User: The target is the DUF2577 domain-containing protein from Caproiciproducens: MEDNPYVKIVQLVRNQADRQIPTLFRLGTVISPNPLKIDVSSTVQDEGALFKNAALGELESGDSVLLVTLDGDQHFIILCKVVGV

The starting antibody Fv, numbered sequentially along each chain, is: VH: DVQLQESGPSLVKPSQTLSLTCSVTGDSVTRRAWSWIRKFPGNRLEYMGFVLQSGLAVYNPSLKSRISITRDTSKNQYYLDLNSVTTEDTATYYCANAKMEYWGQGTLVTVSA VL: DIVLTQSPATLSVTPGNSVSLSCRASQSISKYLHWYQQKSHESPRLLIKYVSKLMSGIPSRFSGSGSGTDFTLSINSVETEDFGMYFCQQGYNDGFTFGGGTKLEIK

This is the structural model for those sequences.
């Protein structure tokens, strides 16, 4: 039986998705809202590395945030505040 | 319901280290940032610093050479160590979450010879 | 450092009357101004966040206003349980500066 090209394409896409399943998401804690400083995985990120959701409300020290990493943890987008339930 | 309780000595001699414990119930010490605040005689409040969810501490610059805030996740506690105290460190010490929504009862610490 | 100046230092009022407490910041802090109440022998209690957001369980006679550098806590029809210290606090940066407080006392 010859290999099915469709099966090979599905396997390739699945393999690429598995390699990108490593979390692009990070949890962080706000150190200061002005100037903006976030502790991301025990590394302090400042305004040079941070972007935020334009609809994001005020941040305050101690807030937990969800971030998406860019450029191999060179830049982060703050998506939202998170709370425990 | 998050509850905080300070404990430690009520009297400390000058030049010694003031050491306080905050016991946290109703939440994990790793899920929030936690702070220490003190109130001097005369009703002046001073923020001292906080420890983040990661364990990184951020201190008031006026105290940074003398202060240490640490935690013990197994006991669900966090700590204040203030070195080289003087009589001017006499105050009521409060633990609180960093957002200051939950406060302990406060403990008066007197620094006296 | 951001300095918060509260005035008056003491405010005497007869229960039933309304009062306003002032907090002025040495630089703009946008809306990062919070209010606390501390009664005798009690811990501080957060009343209002972000100038005007009343915390759960706080009576509606409390309200806040202002922006930038000038902020006001208002108490409509003061009740006997309202007497005590009131502090403003800035959350604009990680300095967490408090005002010197206003003592609200019975006239």
């Amino acid at each position: 039986m010859e290999d099915n090209p469709y099966v090979k394409i599905v396997q390739l896409v699945r393999n690429q998705a598995d390699r990108q399943i490593p979390t692009l998401f990070r949890l962080g804690t706000v150190i200061s809202p002005n100037p903006l400083k976030i502790d991301v995985s025990s590394t302090v990120q400042d305004e040079g590395a941070l972007f935020k959701n334009a609809a994001l409300g005020e941040l305050e020290s101690g807030d937990s945030v969800l971030l998406v990493t860019l450029d191999g943890d060179q830049h982060f987008i703050i998506l939202c505040k998170v709370v425990g339930v | 319901d998050v509850q905080l309780q300070e404990s430690g000595p009520s009297l400390v001699k000058p030049s010694q280290t003031l050491s306080l414990t905050c016991s946290v119930t109703g939440d994990s010490v790793t899920r929030r940032a936690w702070s220490w605040i003190r109130k001097f005689p005369g009703n002046r409040l001073e923020y001292m610093g906080f420890v983040l969810q990661s364990g990184l501490a951020v201190y008031n610059p006026s105290l940074k050479s003398r202060i240490s805030i640490t935690r013990d996740t197994s006991k669900n506690q966090y700590y204040l160590d203030l070195n080289s105290v003087t009589t001017e460190d006499t105050a009521t010490y409060y633990c609180a979450n960093a957002k200051m929504e939950y406060w302990g009862q406060g403990t008066l610490v007197t620094v006296s010879a | 450092d951001i300095v918060l100046t509260q005035s008056p230092a003491t405010l005497s009022v007869t229960p039933g009357n309304s009062v306003s407490l002032s907090c002025r910041a040495s630089q703009s802090i946008s809306k990062y101004l919070h209010w606390y109440q501390q009664k005798s022998h009690e811990s501080p209690r957060l009343l209002i966040k972000y100038v005007s957001k009343l915390m759960s369980g706080i009576p509606s006679r409390f309200s806040g206003s202002g922006s930038g550098t000038d902020f006001t806590l208002s108490i409509n029809s003061v009740e006997t349980e309202d007497f005590g210290m009131y502090f403003c606090q800035q959350g604009y940066n990680d300095g967490f500066t408090f005002g010197g407080g206003t003592k609200l006392e019975i006239k």

All structures and binding changes here are computed predictions, unconfirmed by measurement.

The first candidate is VL Y32D. The tyrosine rests against target P33 and hydrogen-bonds to the backbone of target L59. What's the binding outcome?

Reply: A large predicted reduction, so the starting design remains the baseline. The candidate has no reliably modelled position on the target. Aspartate is probably too short to replace either contact, and it puts a negative charge near target E58.

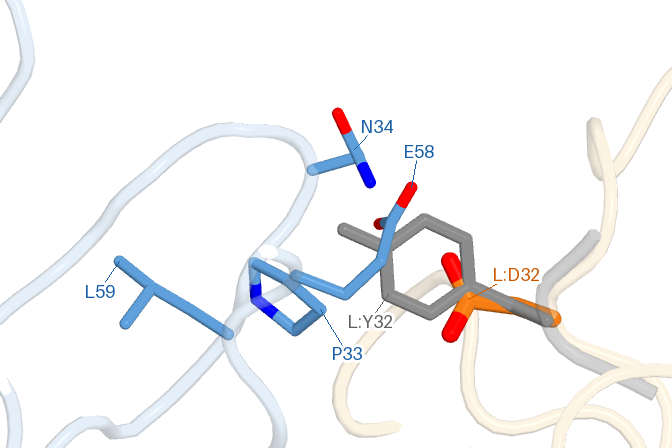
VL Y32D beside target P33, E58 and L59, with the old side chain gray, the new one orange and target residues blue. Each close-up shows one of several predicted models, with close polar atoms joined by dashes; the text follows the consensus of the predictions, so the two can differ.

User: VL Y32R+Y92L replaces that same tyrosine along with VL Y92, which lies against target N34 and makes backbone hydrogen bonds with it. Does this version improve on the baseline?

Reply: No, predicted binding declines sharply, and again no trustworthy arrangement emerges. Removing two aromatic rings may leave target P33 and N34 poorly supported, though the two effects can't be separated.

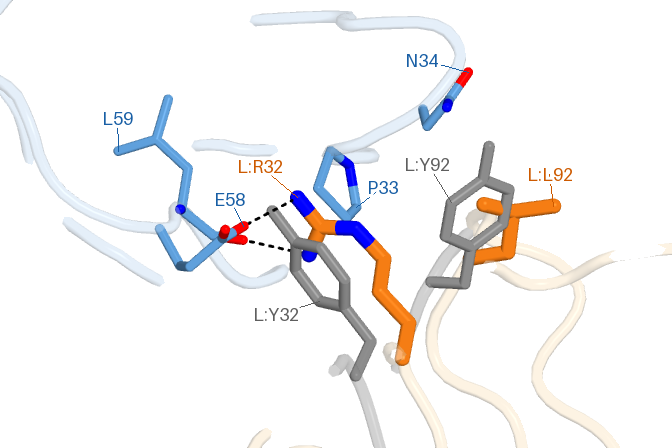
VL Y32R+Y92L near target P33, N34, E58 and L59.

User: VL Y50 sits against target E58. Does VL Y50R give the target a stronger partner?

Reply: No, a predicted equivalent, so the baseline stays. Arginine keeps the contact with target E58 and adds a salt bridge. Target E60 gains packing from VL K49 but loses it from VH K99. The charge pair may only repay what the ring provided.

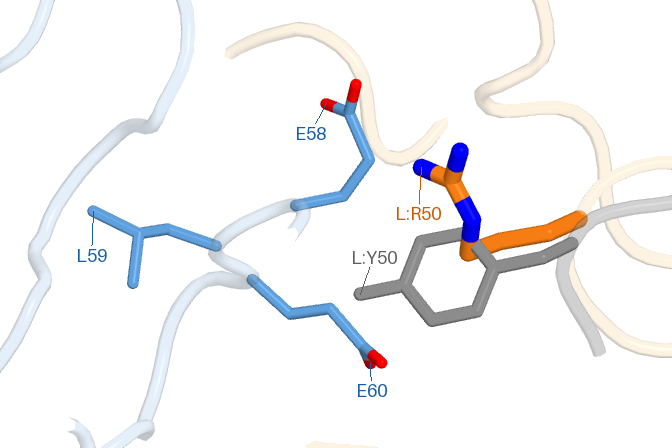
VL Y50R alongside target E58, L59 and E60.

User: VH A98 only grazes target G62. Where does VH A98N stand relative to the baseline?

Reply: Level with it in predicted binding, and it isn't kept. Asparagine hydrogen-bonds to the backbone and side chain of target S61, and VL Y50 gains a hydrogen bond to target E60. Polar groups must give up water to pair, which may cancel the benefit.

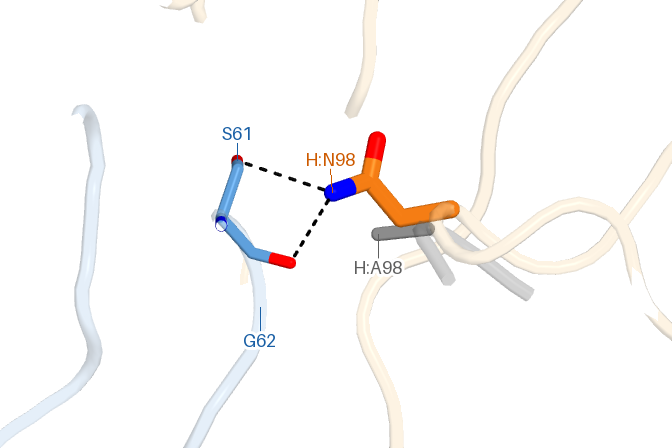
VH A98N next to target S61 and G62.

User: VH L52 packs against target T29, I31 and D39. What's the binding outcome of VH L52I?

Reply: A predicted improvement, making this the new baseline. Isoleucine touches the same three residues, while VH F50 loses its contact with target I31. Branching closer to the backbone might suit this strand surface, but the contacts don't explain the gain.

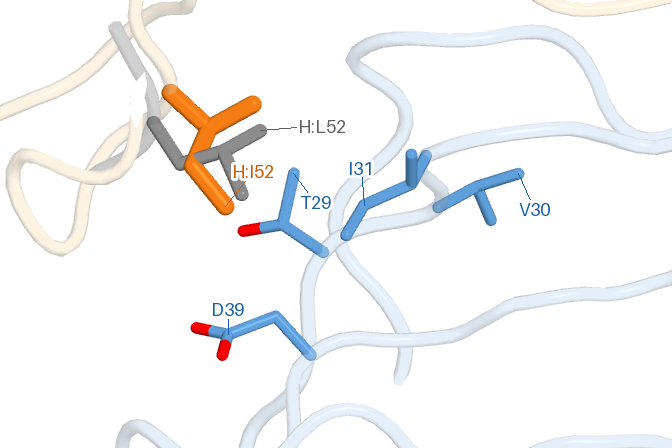
VH L52I against target T29, I31 and D39.

User: Next is VH I52P + VL Y32F. The isoleucine holds those three contacts, and the tyrosine now touches target P33 and E58, hydrogen-bonding to E58 and the L59 backbone. Does binding improve?

Reply: No, it is predicted to decline. Proline reaches only target T29, and phenylalanine only target P33. VH Q53 also loses contacts, although VH F50, L56 and K99 gain some. Either proline's reduced reach or the missing tyrosine hydroxyl could be responsible.

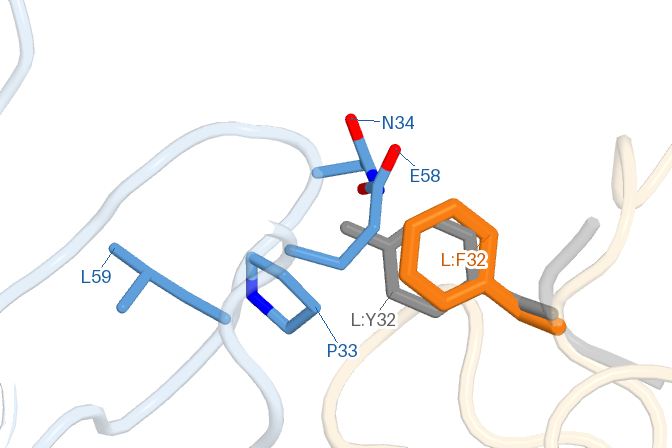
VL Y32F near target P33, E58 and L59.

User: VH L56 brushes target I31, D39 and V44, VH K99 touches target E60 and salt-bridges target D63, and VL Y32 spans target P33, E58 and L59. Does VH L56I+K99L + VL Y32R make a stronger partner?

Reply: No, a far weaker one is predicted, with no dependable binding geometry. Leucine can't keep the salt bridge, and the tyrosine ring is gone too. Both are plausible causes, but neither is isolated.

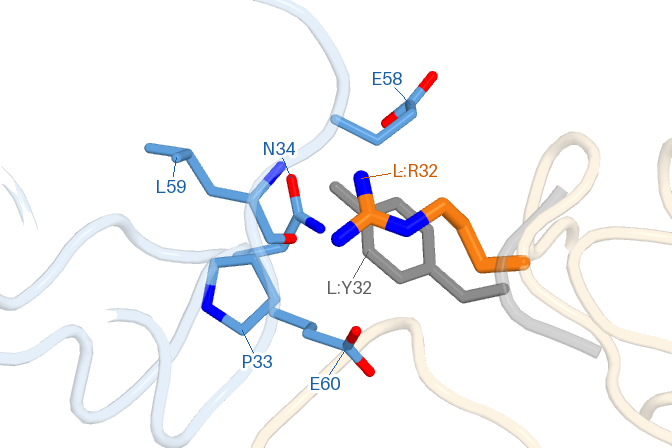
VL Y32R, laid onto the baseline's pose, near target P33, E58, L59 and E60.

User: VL F96 leans on target S61. Where does VL F96V stand?

Reply: Behind the baseline in predicted binding. Valine makes no lasting target contact. VL Y92 loses a hydrogen bond to target N34 and VL D94 leaves target S32, although VL Y50 gains a hydrogen bond to target E60. The larger ring probably both reaches the target and braces its own loop.

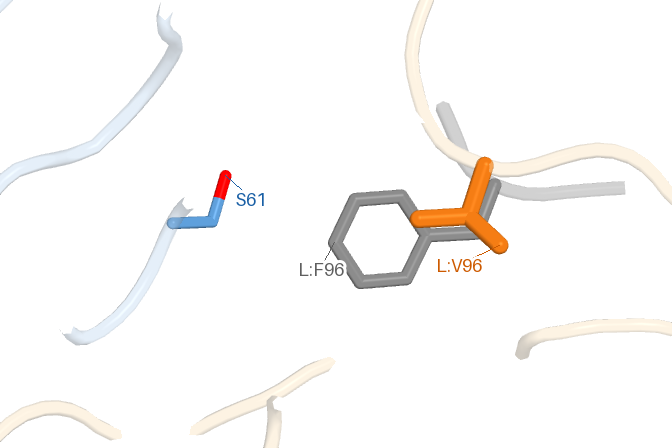
VL F96V opposite target S61.

User: VH V58 now makes only glancing contact with target I31. What's the outcome of VH V58A?

Reply: A large reduction in predicted binding. Alanine has no consistent contact, while VH F50 settles against target I31 and VH L56 against target D39. Valine may help fill the space around target I31, but so light a contact doesn't explain the size of the loss.

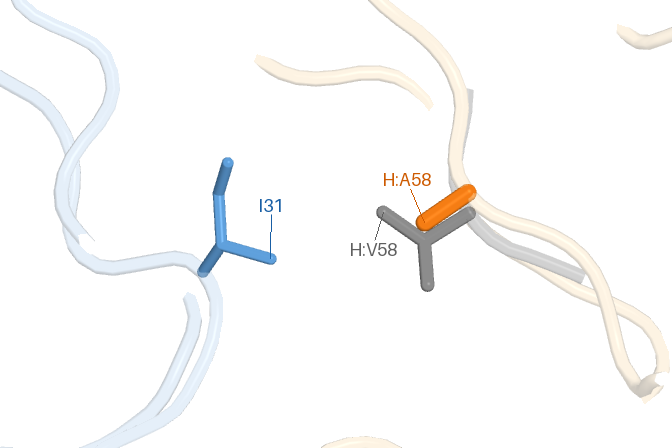
VH V58A beside target I31.

User: VL K31 has no stable contact with the target, and VL Y50 lies against target E58. Compared with the baseline, does VL K31N+Y50F bind better?

Reply: Yes, predicted binding improves, and both mutations join VH L52I in the baseline. Asparagine hydrogen-bonds to target E58, phenylalanine covers target E58 and E60, and VL K53 gains a salt bridge to target E58. The pair seems to fit this acidic loop more closely, though neither mutation can take the credit alone.

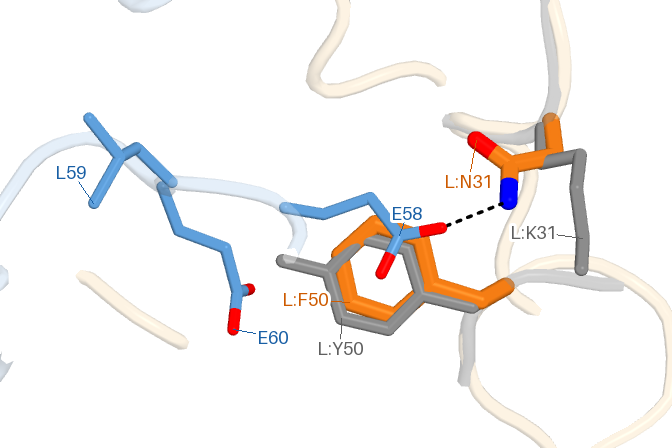
VL K31N+Y50F around target E58, L59 and E60.

User: VH R31 skims target G84 and V85, as VH V58 does target I31. Does VH R31M+V58I give the target a stronger partner?

Reply: No, an equivalent one is expected, so neither mutation is adopted here. Methionine just reaches target S64, and isoleucine sits more fully against target I31. The two effects may be small, or they may offset each other.

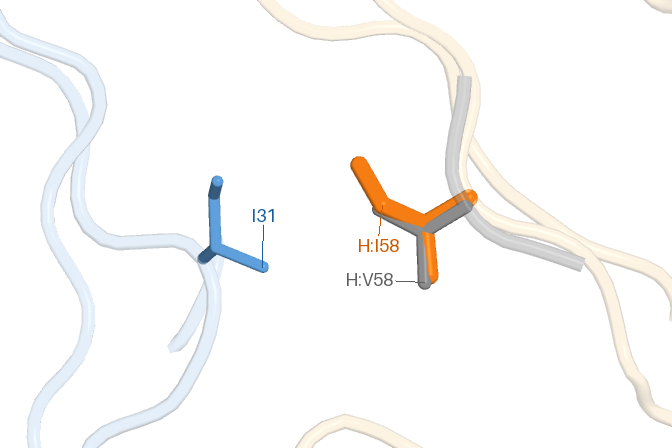
VH V58I next to target I31.

User: VH K99 touches target E60 and pairs with target D63, while VL Y32 contacts target P33, E58 and the L59 backbone. Where does VH K99D + VL Y32L stand?

Reply: Far behind the baseline in the prediction. Aspartate holds no target contact, and leucine meets only target E58 and E60. Target E58 loses its bonds to VL N31 and K53, and gains such as a hydrogen bond from VL H34 to target E60 don't compensate. Repulsion from the acidic surface and loss of the tyrosine's backbone bond may both contribute.

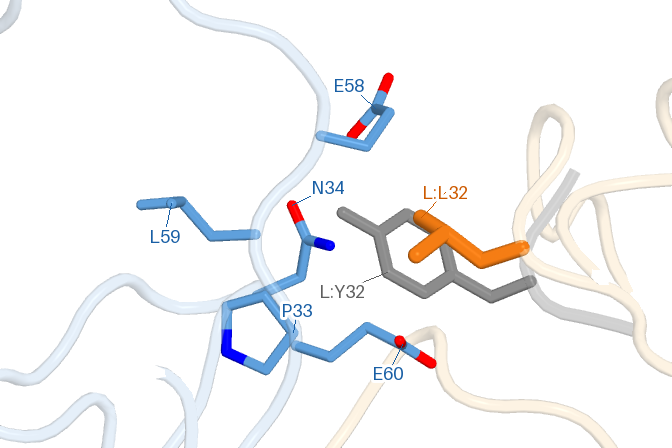
VL Y32L near target P33, E58, L59 and E60.

User: VL D94 rests on target I31 and S32. What's the binding outcome of VL D94E?

Reply: No meaningful predicted shift, so aspartate stays. Glutamate keeps both contacts, hydrogen-bonds to target S32 and salt-bridges target K37. VH I52 and V58 gain packing on target I31, while VH K99 loses packing on target D63. The cost of ordering a longer, solvated side chain may absorb the gains.

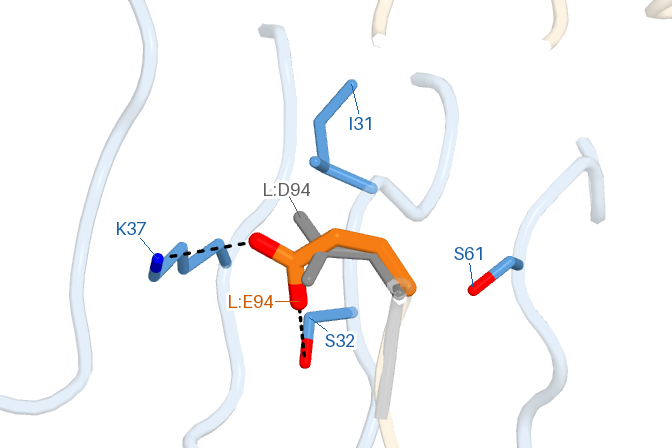
VL D94E with target I31, S32 and K37.

User: Starting from those same aspartate contacts, does VL D94H improve binding?

Reply: No, predicted binding declines. Histidine retains only target S32. VH I52 picks up target I31, but VL K53 loses its salt bridge to target E58. Since glutamate is tolerated, this position may prefer an acid or fit a ring poorly.

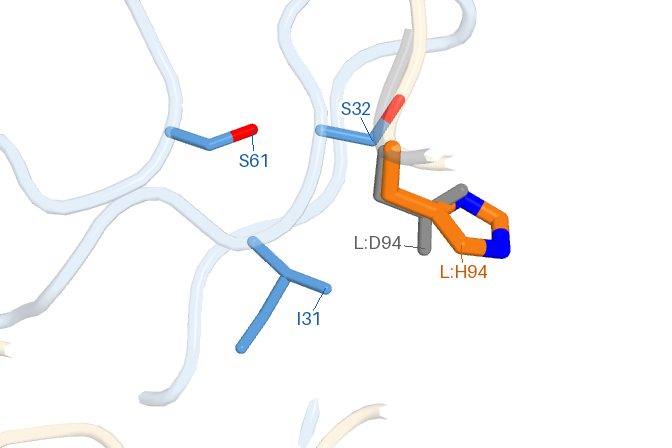
VL D94H with target I31, S32 and S61.

User: VH S54 hydrogen-bonds to target D39, framework residue VL K49 salt-bridges target E60, and VL Y92 holds target N34. Does VH S54V + VL K49P+Y92T make a stronger partner?

Reply: No, a much weaker one is predicted, and its placement is too uncertain to assign contacts. Valine lacks the hydroxyl, proline lacks the charge and may distort the framework, and threonine lacks the ring. Any of these could matter.

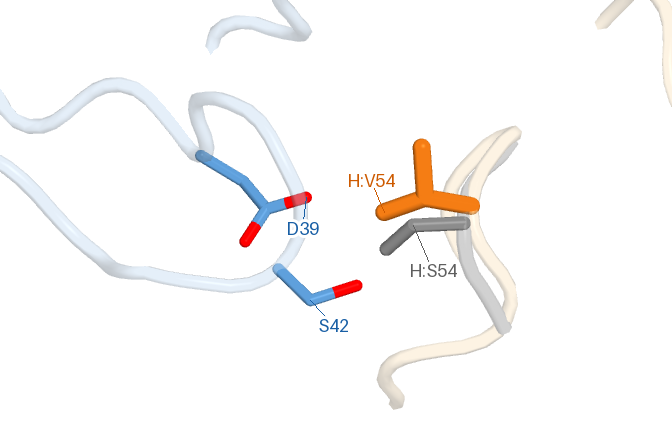
VH S54V, laid onto the baseline's pose, near target D39 and S42.

User: VL Y92D alone changes the residue that packs and makes backbone bonds with target N34. Where does it stand?

Reply: Far behind the baseline in computed binding. Aspartate keeps the backbone-to-backbone bond and still touches and hydrogen-bonds to target N34. However, VL D94 comes away from target I31 and S32, even as VH I52 and V58 close on that isoleucine. The ring may support the loop's shape, or the two nearby aspartates may repel each other.

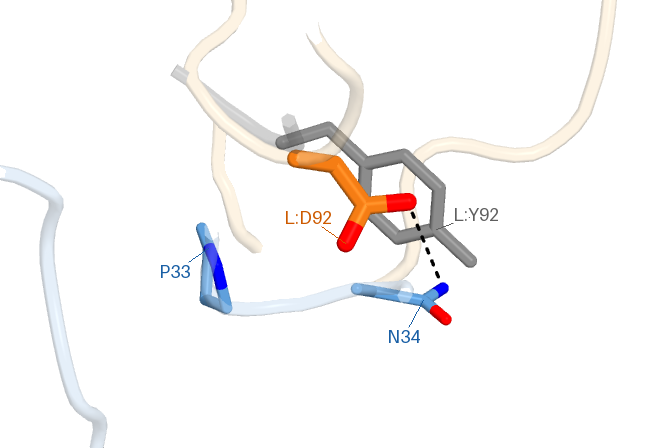
VL Y92D beside target P33 and N34.

User: VH L56 lightly touches target I31, D39 and V44, VH V58 grazes target I31, and VL K53 salt-bridges target E58. What's the outcome of VH L56R+V58I + VL K53R?

Reply: A predicted improvement, and all three enter the baseline. VH R56 salt-bridges target D39, hydrogen-bonds to the backbone of target S42 and lies along target V44. VH I58 packs against target I31, and VL R53 keeps the bridge to target E58. The reach and charge of VH R56 offer a plausible explanation, but no candidate tests it alone.

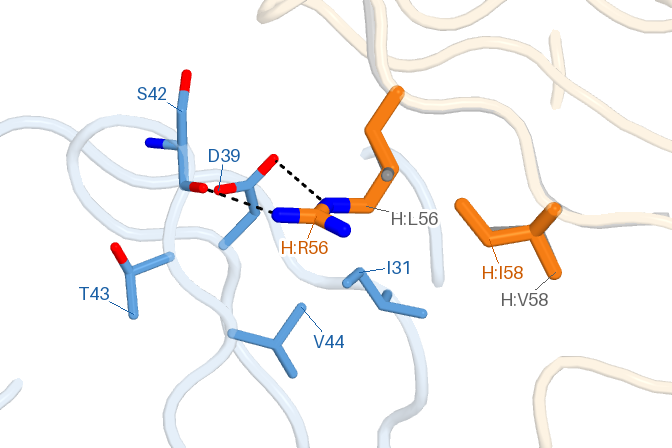
VH L56R+V58I against target I31, D39, S42 and V44.

User: VH F50 now rests on target S61, VH I58 on target I31, and VL F50 on target E58 and E60. Does VH F50S+I58E + VL F50Y improve on the baseline?

Reply: No, predicted binding declines steeply. Serine loses touch with the target, glutamate sits against target I31, and tyrosine covers only target E58, although VH K99 gains a salt bridge to target E60. A gap left by the VH ring and a charge against a hydrophobic residue are likely costs, with their shares unknown.

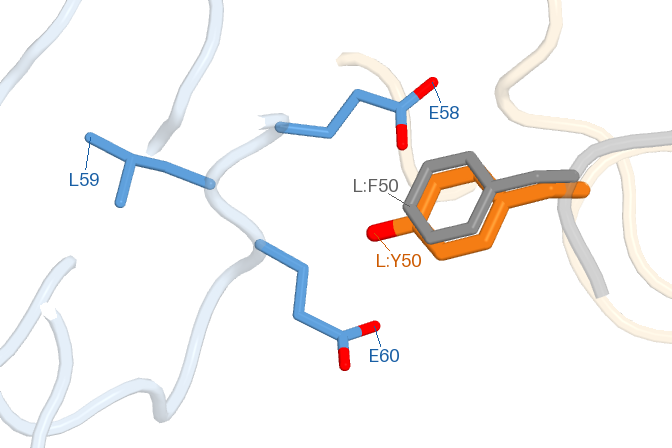
VL F50Y alongside target E58, L59 and E60.

User: Which design is best overall?

Reply: The one carrying VH L52I+L56R+V58I + VL K31N+Y50F+K53R. It is predicted to bind far better than the start, and its interface is modelled with confidence. Its sequence is: VH: DVQLQESGPSLVKPSQTLSLTCSVTGDSVTRRAWSWIRKFPGNRLEYMGFVIQSGRAIYNPSLKSRISITRDTSKNQYYLDLNSVTTEDTATYYCANAKMEYWGQGTLVTVSA VL: DIVLTQSPATLSVTPGNSVSLSCRASQSISNYLHWYQQKSHESPRLLIKFVSRLMSGIPSRFSGSGSGTDFTLSINSVETEDFGMYFCQQGYNDGFTFGGGTKLEIK

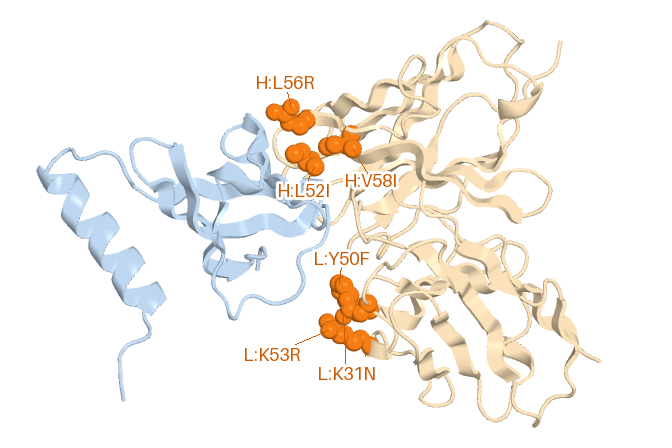
The whole final complex, with the target pale blue, the binder pale orange and side chains that differ from the start as orange spheres.

User: What does this target want from a binder?

Reply: The predictions favor positive charges and aromatic rings around the acidic stretch of target E58, E60 and D63. VL R53, VL K49 and VH K99 supply the salt bridges, VL N31 adds a hydrogen bond, and VL F50 supplies packing. The rings of VH F50 and VL F96 meet target S61.

On the strands bearing target T29, I31 and D39, they favor branched hydrophobic residues at VH 52 and 58, hydrogen bonds from VH Q53 and S54, and a long positive side chain at VH 56. Around target S32, P33 and N34, they favor tyrosines at VL 32 and 92 and an acid at VL 94.

They disfavor shrinking VH 58 or VL 96, aspartate at VL 32 or 92, and histidine at VL 94. Every candidate replacing VL Y32 or VH K99 falls behind, although the lysine is never changed alone. An added hydrogen bond or salt bridge often leaves predicted binding level, so the favored designs preserve the existing packing while matching the target's charges.